The target is heme-degrading monooxygenase HmoA from Bacteroidota.

Target sequence (residues cited without a prefix): MKMITLWCMLLFGSSSLPEKYVVEIIRYKVPADQQKDFEAAYAEGGKSLKASPYCLHYEVIHGIEEPEKYIVRIHWTSKEDHEKLFRQSAAFRSFFKEVRPFFDNIEEMKHYDQTSISWTK

Starting antibody Fv (heavy chain H: and light chain L:, each numbered sequentially): VH: QVQLQQSGPRLVRPSQTLSLTCAISGDSVSSSRKRLSWIRQSPSRGLEWLGRTYYLSEWINDYAVSVKSRITVNPDTSRNQFTLQLNSVTPEDTALYYCARFRFRYSYFDIWGQGTLVTVSS VL: QSALTQPASVSGSPGQSITISCTGTSSDFDDYFGVSWYQQHPDKAPKVLLYETSKRPSGVSSRFSGSKSGNTASLTISGLQAEDQADYHCSSDPNIDEYVFGGGTKLTVL

Predicted starting complex, target first:
């Protein structure tokens, strides 16, 4: 039961095991007159991220002090899954079509590992 | 102003590898060094897109199906250059080869190299 | 690799209007970005005239206009001038690994 329980917990969506992921941070500079289109592109492109088994989370945040800046935060199962498996998938092809108008607005695109340091209220 | 300067041999024998270099220069090269496309032109096929090479978090290549098995593009960011290699050439690869900057937002090529006429014959 | 179909040549007299057609399949025009048109003078690289079917980049004369109906796009040149004598290419961007040009049209100004 205990070995089967661990496997079954993953199959039943239990989160008793820590989920390991890699964080991608994409920094954009988007002129004010393009921001509505940018957010619409990511709203639609987010559906493709959600459909991918390699994407665990995404969010788009808008700068307060720098109103032209955006951060897109994506959690991937690994850096290799993102760069090899996701990019060969149908989900990537759909995502690419929606967001590629803004590829020239990317200022930085990096991956980060988790550390043990976190807290949630 | 971004400029694209092409170089490479103008005659290649059948079955050999065609190799061309595109150097990027000008005022605002930082984003341009992260992407390049190759297009060729012949009387029989007109303009033919060969592929694009661009950097996101790694280098990505999208190659045209017609050449995908034979083409490689290698970026060299330290020299602001891209090198096209086309393997196993035949006389049908004789063409005027261009490198060009693609505008992802607008879907067109706004800056082109001067072109390099490559003849494949024995 | 498919090509969009253009007439091989068209001609017109100075001051007249001419139209160049560009026809593809529905998959060639299943695009996000519409149709682009390029002008190419002899011994020169192509230069973009129109993008997104009908939009002009800065510096392109309003004599150049474009439209699309179904699977046929059209470039119209009004007030034809001698310097308009060139090759004209249409293009579409239907997929990540596919950018498609037309076969080209040679415009002669009589």
């Amino acid at each position: 039961m205990k070995m089967i329980t661990l496997w079954c917990m993953l199959l039943f969506g239990s989160s008793s095991l820590p989920e390991k992921y890699v964080v991608e941070i994409i920094r954009y500079k988007v002129p004010a007159d393009q921001q509505k289109d940018f957010e619409a592109a990511y709203a639609e492109g987010g559906k493709s991220l959600k459909a991918s088994p390699y994407c665990l989370h995404y969010e788009v945040i808008h700068g307060i002090e720098e109103p032209e800046k955006y951060i897109v935060r994506i959690h991937w199962t690994s850096k290799e899954d993102h760069e090899k498996l996701f990019r060969q998938s149908a989900a990537f092809r759909s995502f690419f079509k929606e967001v590629r108008p803004f590829f020239d607005n990317i200022e930085e695109m990096k991956h980060y590992d988790q550390t043990s340091i976190s807290w949630t209220k | 102003q971004v400029q694209l300067q092409q170089s490479g041999p103008r005659l290649v024998r059948p079955s050999q590898t065609l190799s061309l270099t595109c150097a990027i220069s000008g005022d605002s090269v930082s984003s341009s060094r992260k992407r390049l496309s190759w297009i060729r032109q012949s009387p029989s096929r007109g303009l033919e897109w060969l592929g694009r090479t661009y950097y996101l978090s790694e280098w990505i290549n999208d190659y045209a199906v017609s050449v995908k098995s034979r083409i490689t593009v290698n970026p060299d960011t330290s020299r602001n250059q891209f090198t096209l290699q086309l393997n196993s050439v035949t006389p049908e690869d004789t063409a005027l080869y261009y490198c060009a900057r693609f505008r992802f937002r607008y879907s067109y090529f706004d800056i082109w190299g001067q072109g390099t006429l490559v003849t494949v014959s024995s | 690799q498919s090509a969009l179909t253009q007439p091989a040549s068209v001609s017109g007299s100075p001051g007249q209007s001419i139209t160049i057609s560009c026809t593809g399949t529905s998959s060639d025009f299943d695009d996000y970005f519409g149709v682009s048109w390029y002008q190419q003078h002899p011994d020169k690289a192509p230069k973009v005239l129109l993008y997104e079917t009908s939009k002009r980049p800065s510096g392109v004369s309003s004599r150049f206009s474009g439209s699309k109906s179904g699977n046929t796009a059209s470039l119209t040149i009004s007030g034809l001038q001698a310097e308009d004598q060139a090759d004209y290419h249409c293009s579409s961007d239907p997929n990540i690994d596919e950018y498609v040009f037309g076969g080209g049209t040679k415009l002669t100004v009589l």

All structures and shifts in binding described here are computed predictions, not experimental observations.

Adding H:R105->G and L:Y32->F to the binder should make binding weaker. Glycine in CDR-H3 gives up the arginine's contacts with Q34 and P101, though a backbone hydrogen bond to D104 appears. In CDR-L1, phenylalanine still lies against K97 but lacks the hydroxyl that bonded to E98. The binder shifts, H:R35 loses its salt bridge to D104, and the starting design remains the incumbent.

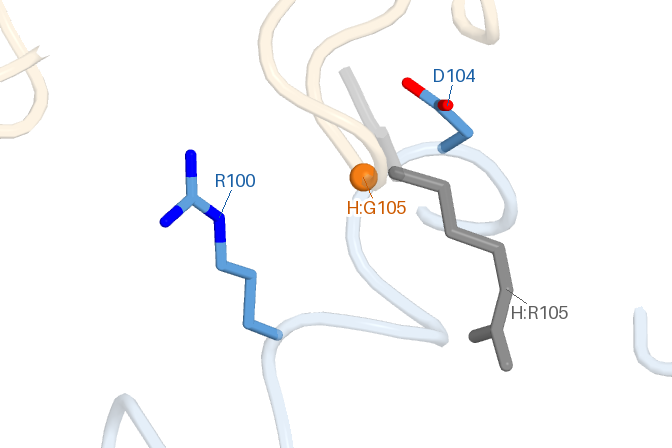
H:R105->G near R100 and D104, with the old binder laid onto the new pose (old side chain gray, new orange, target residues blue). The close-ups each come from a single predicted structure, whose polar contacts are dashed; some don't hold up in repeat predictions, and the text doesn't count them.

The H:F104->P, H:R105->Y form is predicted to grip the target far less tightly. In the incumbent, H:F104 rests against R100, F103 and D104, while H:R105 reaches Q34 and P101. The mutant cannot be placed reliably, so its contacts are unknown. Proline removes an aromatic ring and constrains the backbone, which may disrupt CDR-H3.

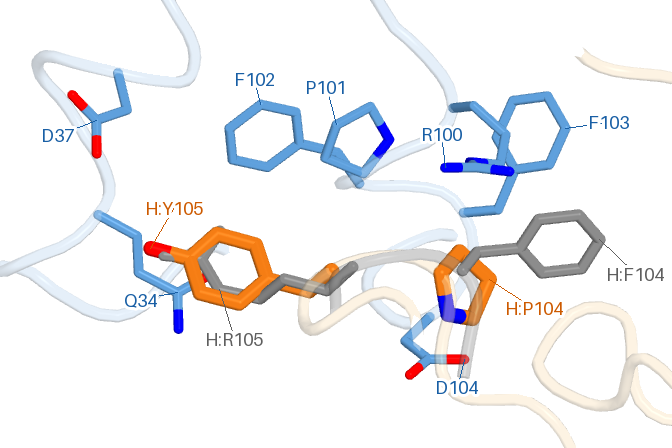
H:R105->Y and H:F104->P with Q34, D37 and the stretch from R100 to D104.

With H:F102->E and L:Y32->E, predicted affinity falls sharply, and no dependable binding geometry emerges. The original rings, in CDR-H3 and CDR-L1, lean on R100 and on K97 and E98, respectively. Glutamate might seem a good partner for basic residues, but it offers little surface for their hydrocarbon stems, and L:E32 could repel E98.

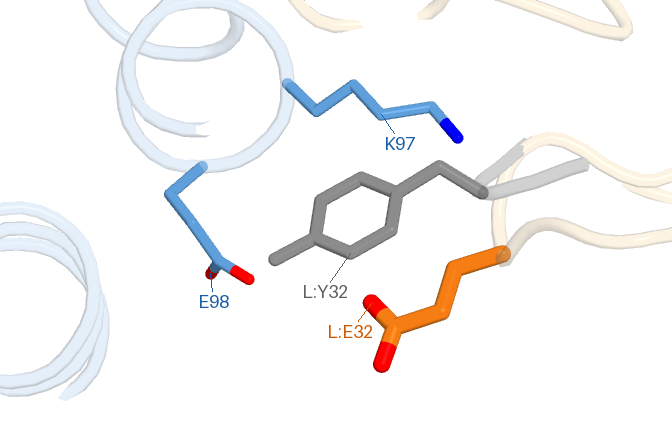
L:Y32->E beside K97 and E98, with the mutant laid onto the earlier pose.

Bearing H:F102->L and L:F33->Y, the binder is expected to bind much less strongly. Both phenylalanines touch R100 in the incumbent, and the mutant finds no convincing placement. These changes look conservative, but the space around that arginine may be sensitive to losing a flat ring, gaining a hydroxyl, or both.

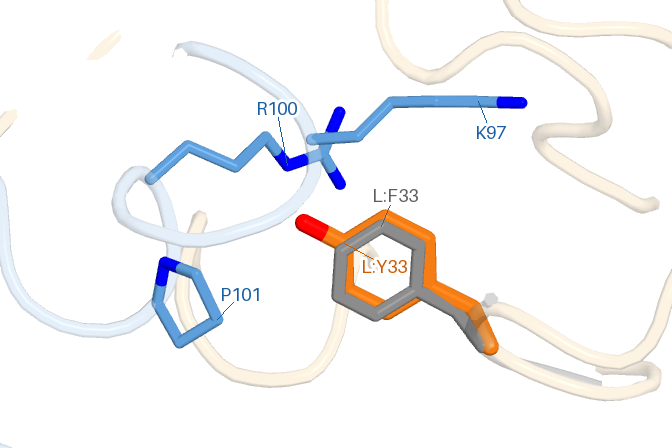
L:F33->Y near K97, R100 and P101, with the mutant laid onto the earlier pose.

For H:I60->E with H:F104->Q, the predicted outcome is a large loss of affinity. H:I60, in CDR-H2, normally sits against R87, and H:F104 covers R100, F103 and D104. The mutant's position on the target is uncertain, but exchanging hydrophobic side chains for polar ones plausibly costs packing at either site.

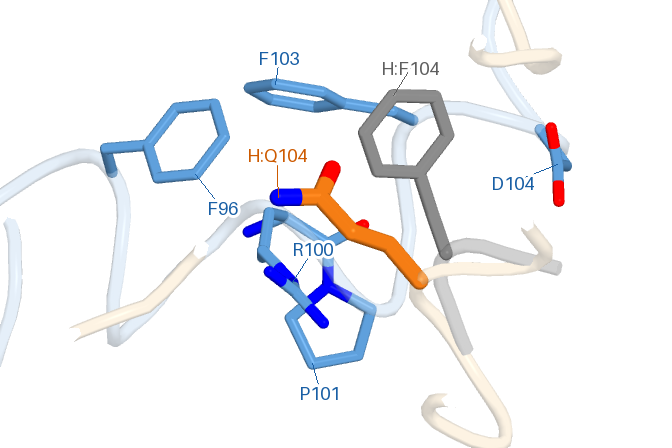
H:F104->Q near F96, R100, F103 and D104, with the mutant laid onto the earlier pose.

Adding L:D30->S and L:I96->Y should make binding much weaker. L:D30, in CDR-L1, only grazes K97, whereas L:I96, in CDR-L3, nestles against F92, R93 and F96. Tyrosine may be too bulky for that helical patch, though without a trustworthy complex or separate mutants, neither change can be singled out.

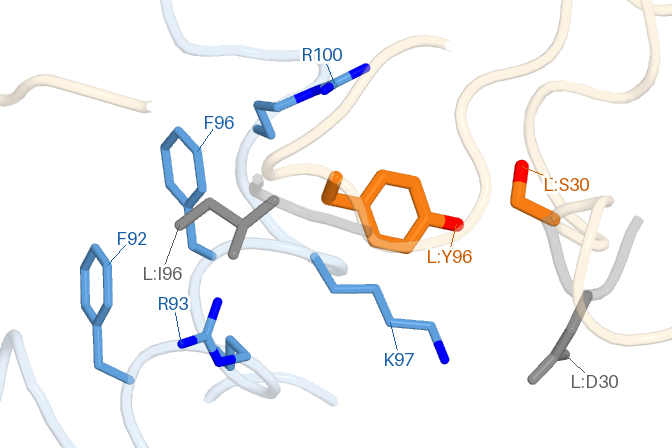
L:I96->Y and L:D30->S with F92, R93, F96, K97 and R100.

The L:Y32->L, L:I96->A form is modelled as gripping less tightly. Leucine gives up E98 but touches R93, F96 and K97, with a backbone hydrogen bond to R100. Alanine keeps F96 while losing F92 and R93. The binder repositions and the H:R35 salt bridge to D104 breaks, so the new contacts apparently fail to repay the losses.

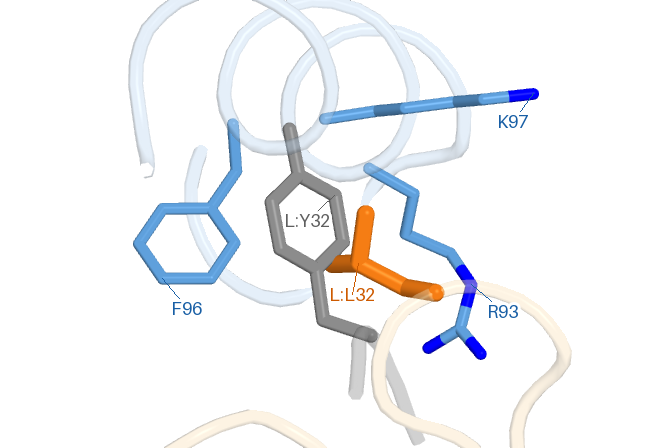
L:Y32->L near R93, F96 and K97, with the old binder laid onto the new pose.

With H:F104->W and L:N95->D, predicted affinity rises. Tryptophan retains R100, F103 and D104, extends to F96, and gains a backbone hydrogen bond to D104. In CDR-L3, where asparagine had no stable partner, aspartate forms a salt bridge with R93. The larger ring and the complementary charge could each help, and both are carried forward in the new incumbent.

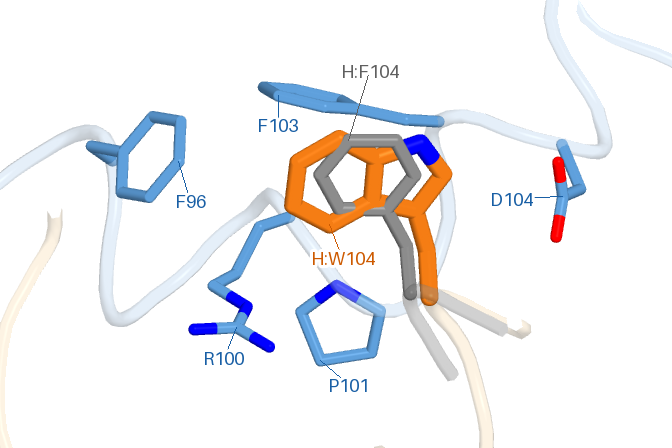
H:F104->W among F96, R100, P101, F103 and D104.

Bearing H:L56->A and H:R105->K, the binder is predicted to bind far less strongly. The CDR-H2 leucine lies against F103 and M109, whereas alanine merely brushes M109. Lysine touches P101 but loses the arginine's contact with Q34 and the salt bridge to D37 that it makes in this incumbent. H:S57 and H:E58 also lose their bonds to R87. Keeping a positive charge, it seems, need not preserve an arginine's interactions.

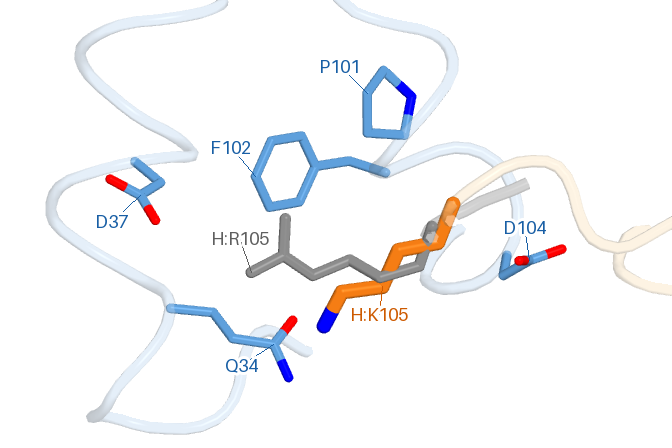
H:R105->K with Q34, D37, P101, F102 and D104.

For H:F102->G with H:W104->N, the prediction is a steep loss of affinity. Both CDR-H3 rings that meet R100 disappear, including the tryptophan that also spans F96, F103 and D104. No credible arrangement of the complex results, probably because these small replacements cannot supply the missing surface.

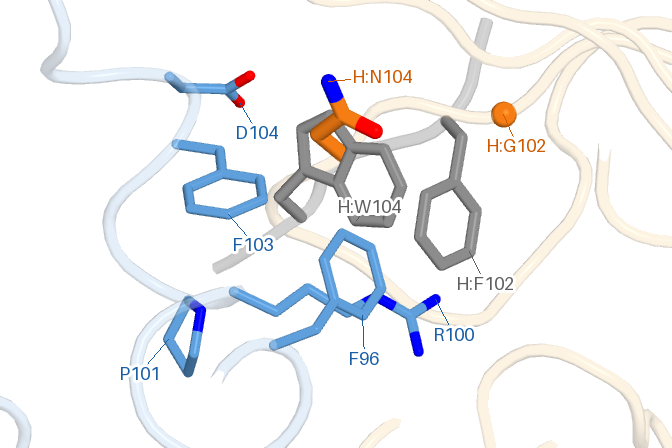
H:W104->N and H:F102->G near F96, R100, P101, F103 and D104.

Adding H:K34->I and L:F33->Q should weaken binding. Neither lysine nor isoleucine at the CDR-H1 position makes lasting contact with the target. In CDR-L1, glutamine keeps the phenylalanine's contact with R100 but loses P101, and elsewhere H:S57 loses its hydrogen bond to R87. A flexible amide may cover this surface less well than a ring.

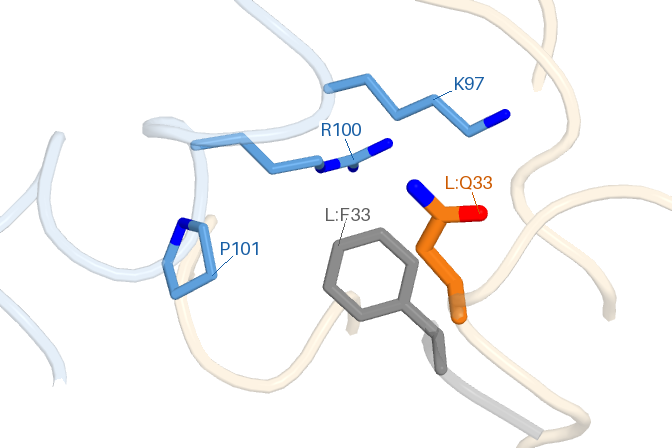
L:F33->Q beside K97, R100 and P101.

The L:F29->G, L:E98->T form is predicted to grip more tightly. These positions, in CDR-L1 and CDR-L3, have no persistent target contact before or after, so direct contacts do not explain the gain. The loops may settle differently: H:S107 gains a hydrogen bond to R100 and L:I96 reaches K97, while H:Y54 leaves F96, H:I60 leaves R87, and L:Y32 loses its hydrogen bond to the target's E98. This mutant becomes the incumbent.

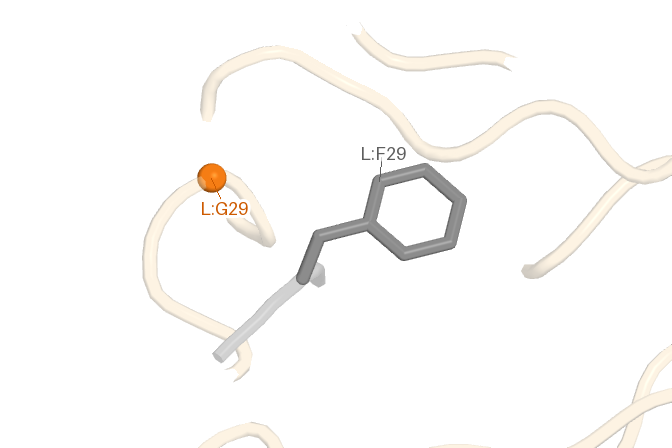
L:F29->G, with the old binder laid onto the new pose and no target residue close enough to draw.

With L:D93->F and L:P94->E, computed affinity falls steeply. L:D93 forms a salt bridge with R100, which phenylalanine cannot replace, and neither new CDR-L3 residue engages the target consistently. The binder shifts, loosening CDR-H2 contacts with E83, R87 and F103. The lost charge pair is a likely cause, although removing proline may also reshape the loop.

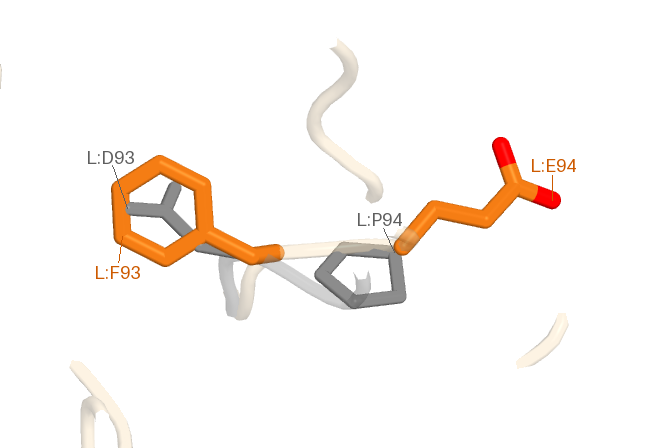
L:D93->F and L:P94->E, with the old binder laid onto the new pose and no target residue close enough to draw.

Bearing L:F33->I and L:P94->E, the binder is expected to bind much less strongly. Isoleucine scarcely reaches R100, where phenylalanine rested, and H:F102 and H:S107 also lose hold of that arginine. L:E94 again finds no steady partner. Because it is shared with the previous mutant, an indirect effect of replacing proline could contribute to both losses.

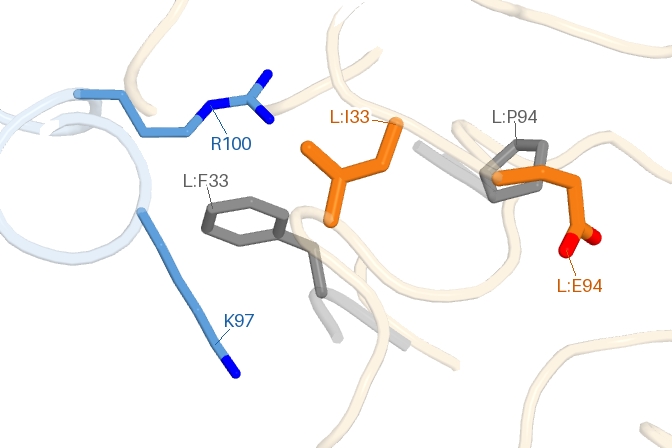
L:F33->I and L:P94->E with K97 and R100.

The best design overall carries H:F104->W, L:N95->D, L:F29->G and L:E98->T. It is predicted to bind far better than the start, and its interface is modelled with confidence.

Final sequence: VH: QVQLQQSGPRLVRPSQTLSLTCAISGDSVSSSRKRLSWIRQSPSRGLEWLGRTYYLSEWINDYAVSVKSRITVNPDTSRNQFTLQLNSVTPEDTALYYCARFRWRYSYFDIWGQGTLVTVSS VL: QSALTQPASVSGSPGQSITISCTGTSSDGDDYFGVSWYQQHPDKAPKVLLYETSKRPSGVSSRFSGSKSGNTASLTISGLQAEDQADYHCSSDPDIDTYVFGGGTKLTVL

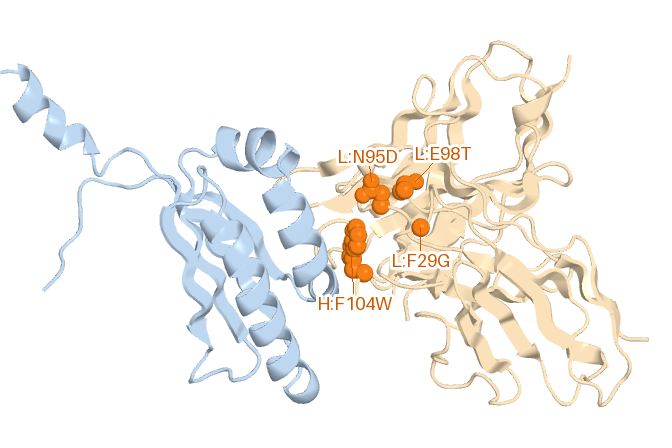
The whole final complex, with the target pale blue, the binder pale orange, and side chains that differ from the start as orange spheres.

The predictions favor a binder that surrounds R100 with aromatic rings at H:F102, H:W104 and L:F33, an acid at L:D93, and a hydrogen-bonding partner at H:S107. Nearby, they favor branched, hydrophobic L:I96 against F92 and F96, and the ring of L:Y32 against K97. Complementary charges extend the interface: L:D95 with R93, H:R103 with D104, H:R105 with D37, and H:E58 with K84 and R87. CDR-H2 also supplies hydrophobic H:L56 for F103 and M109, and small, polar H:S57 for E83 and R87.

The predictions disfavor making the rings around R100 smaller or more polar, removing its acidic partner, trimming H:L56, resizing L:I96, or replacing H:R105 or L:P94. Loop residues that make no steady contact, such as L:G29 and L:T98, may still help indirectly. Since every mutant pairs two changes, each single-position preference remains an inference.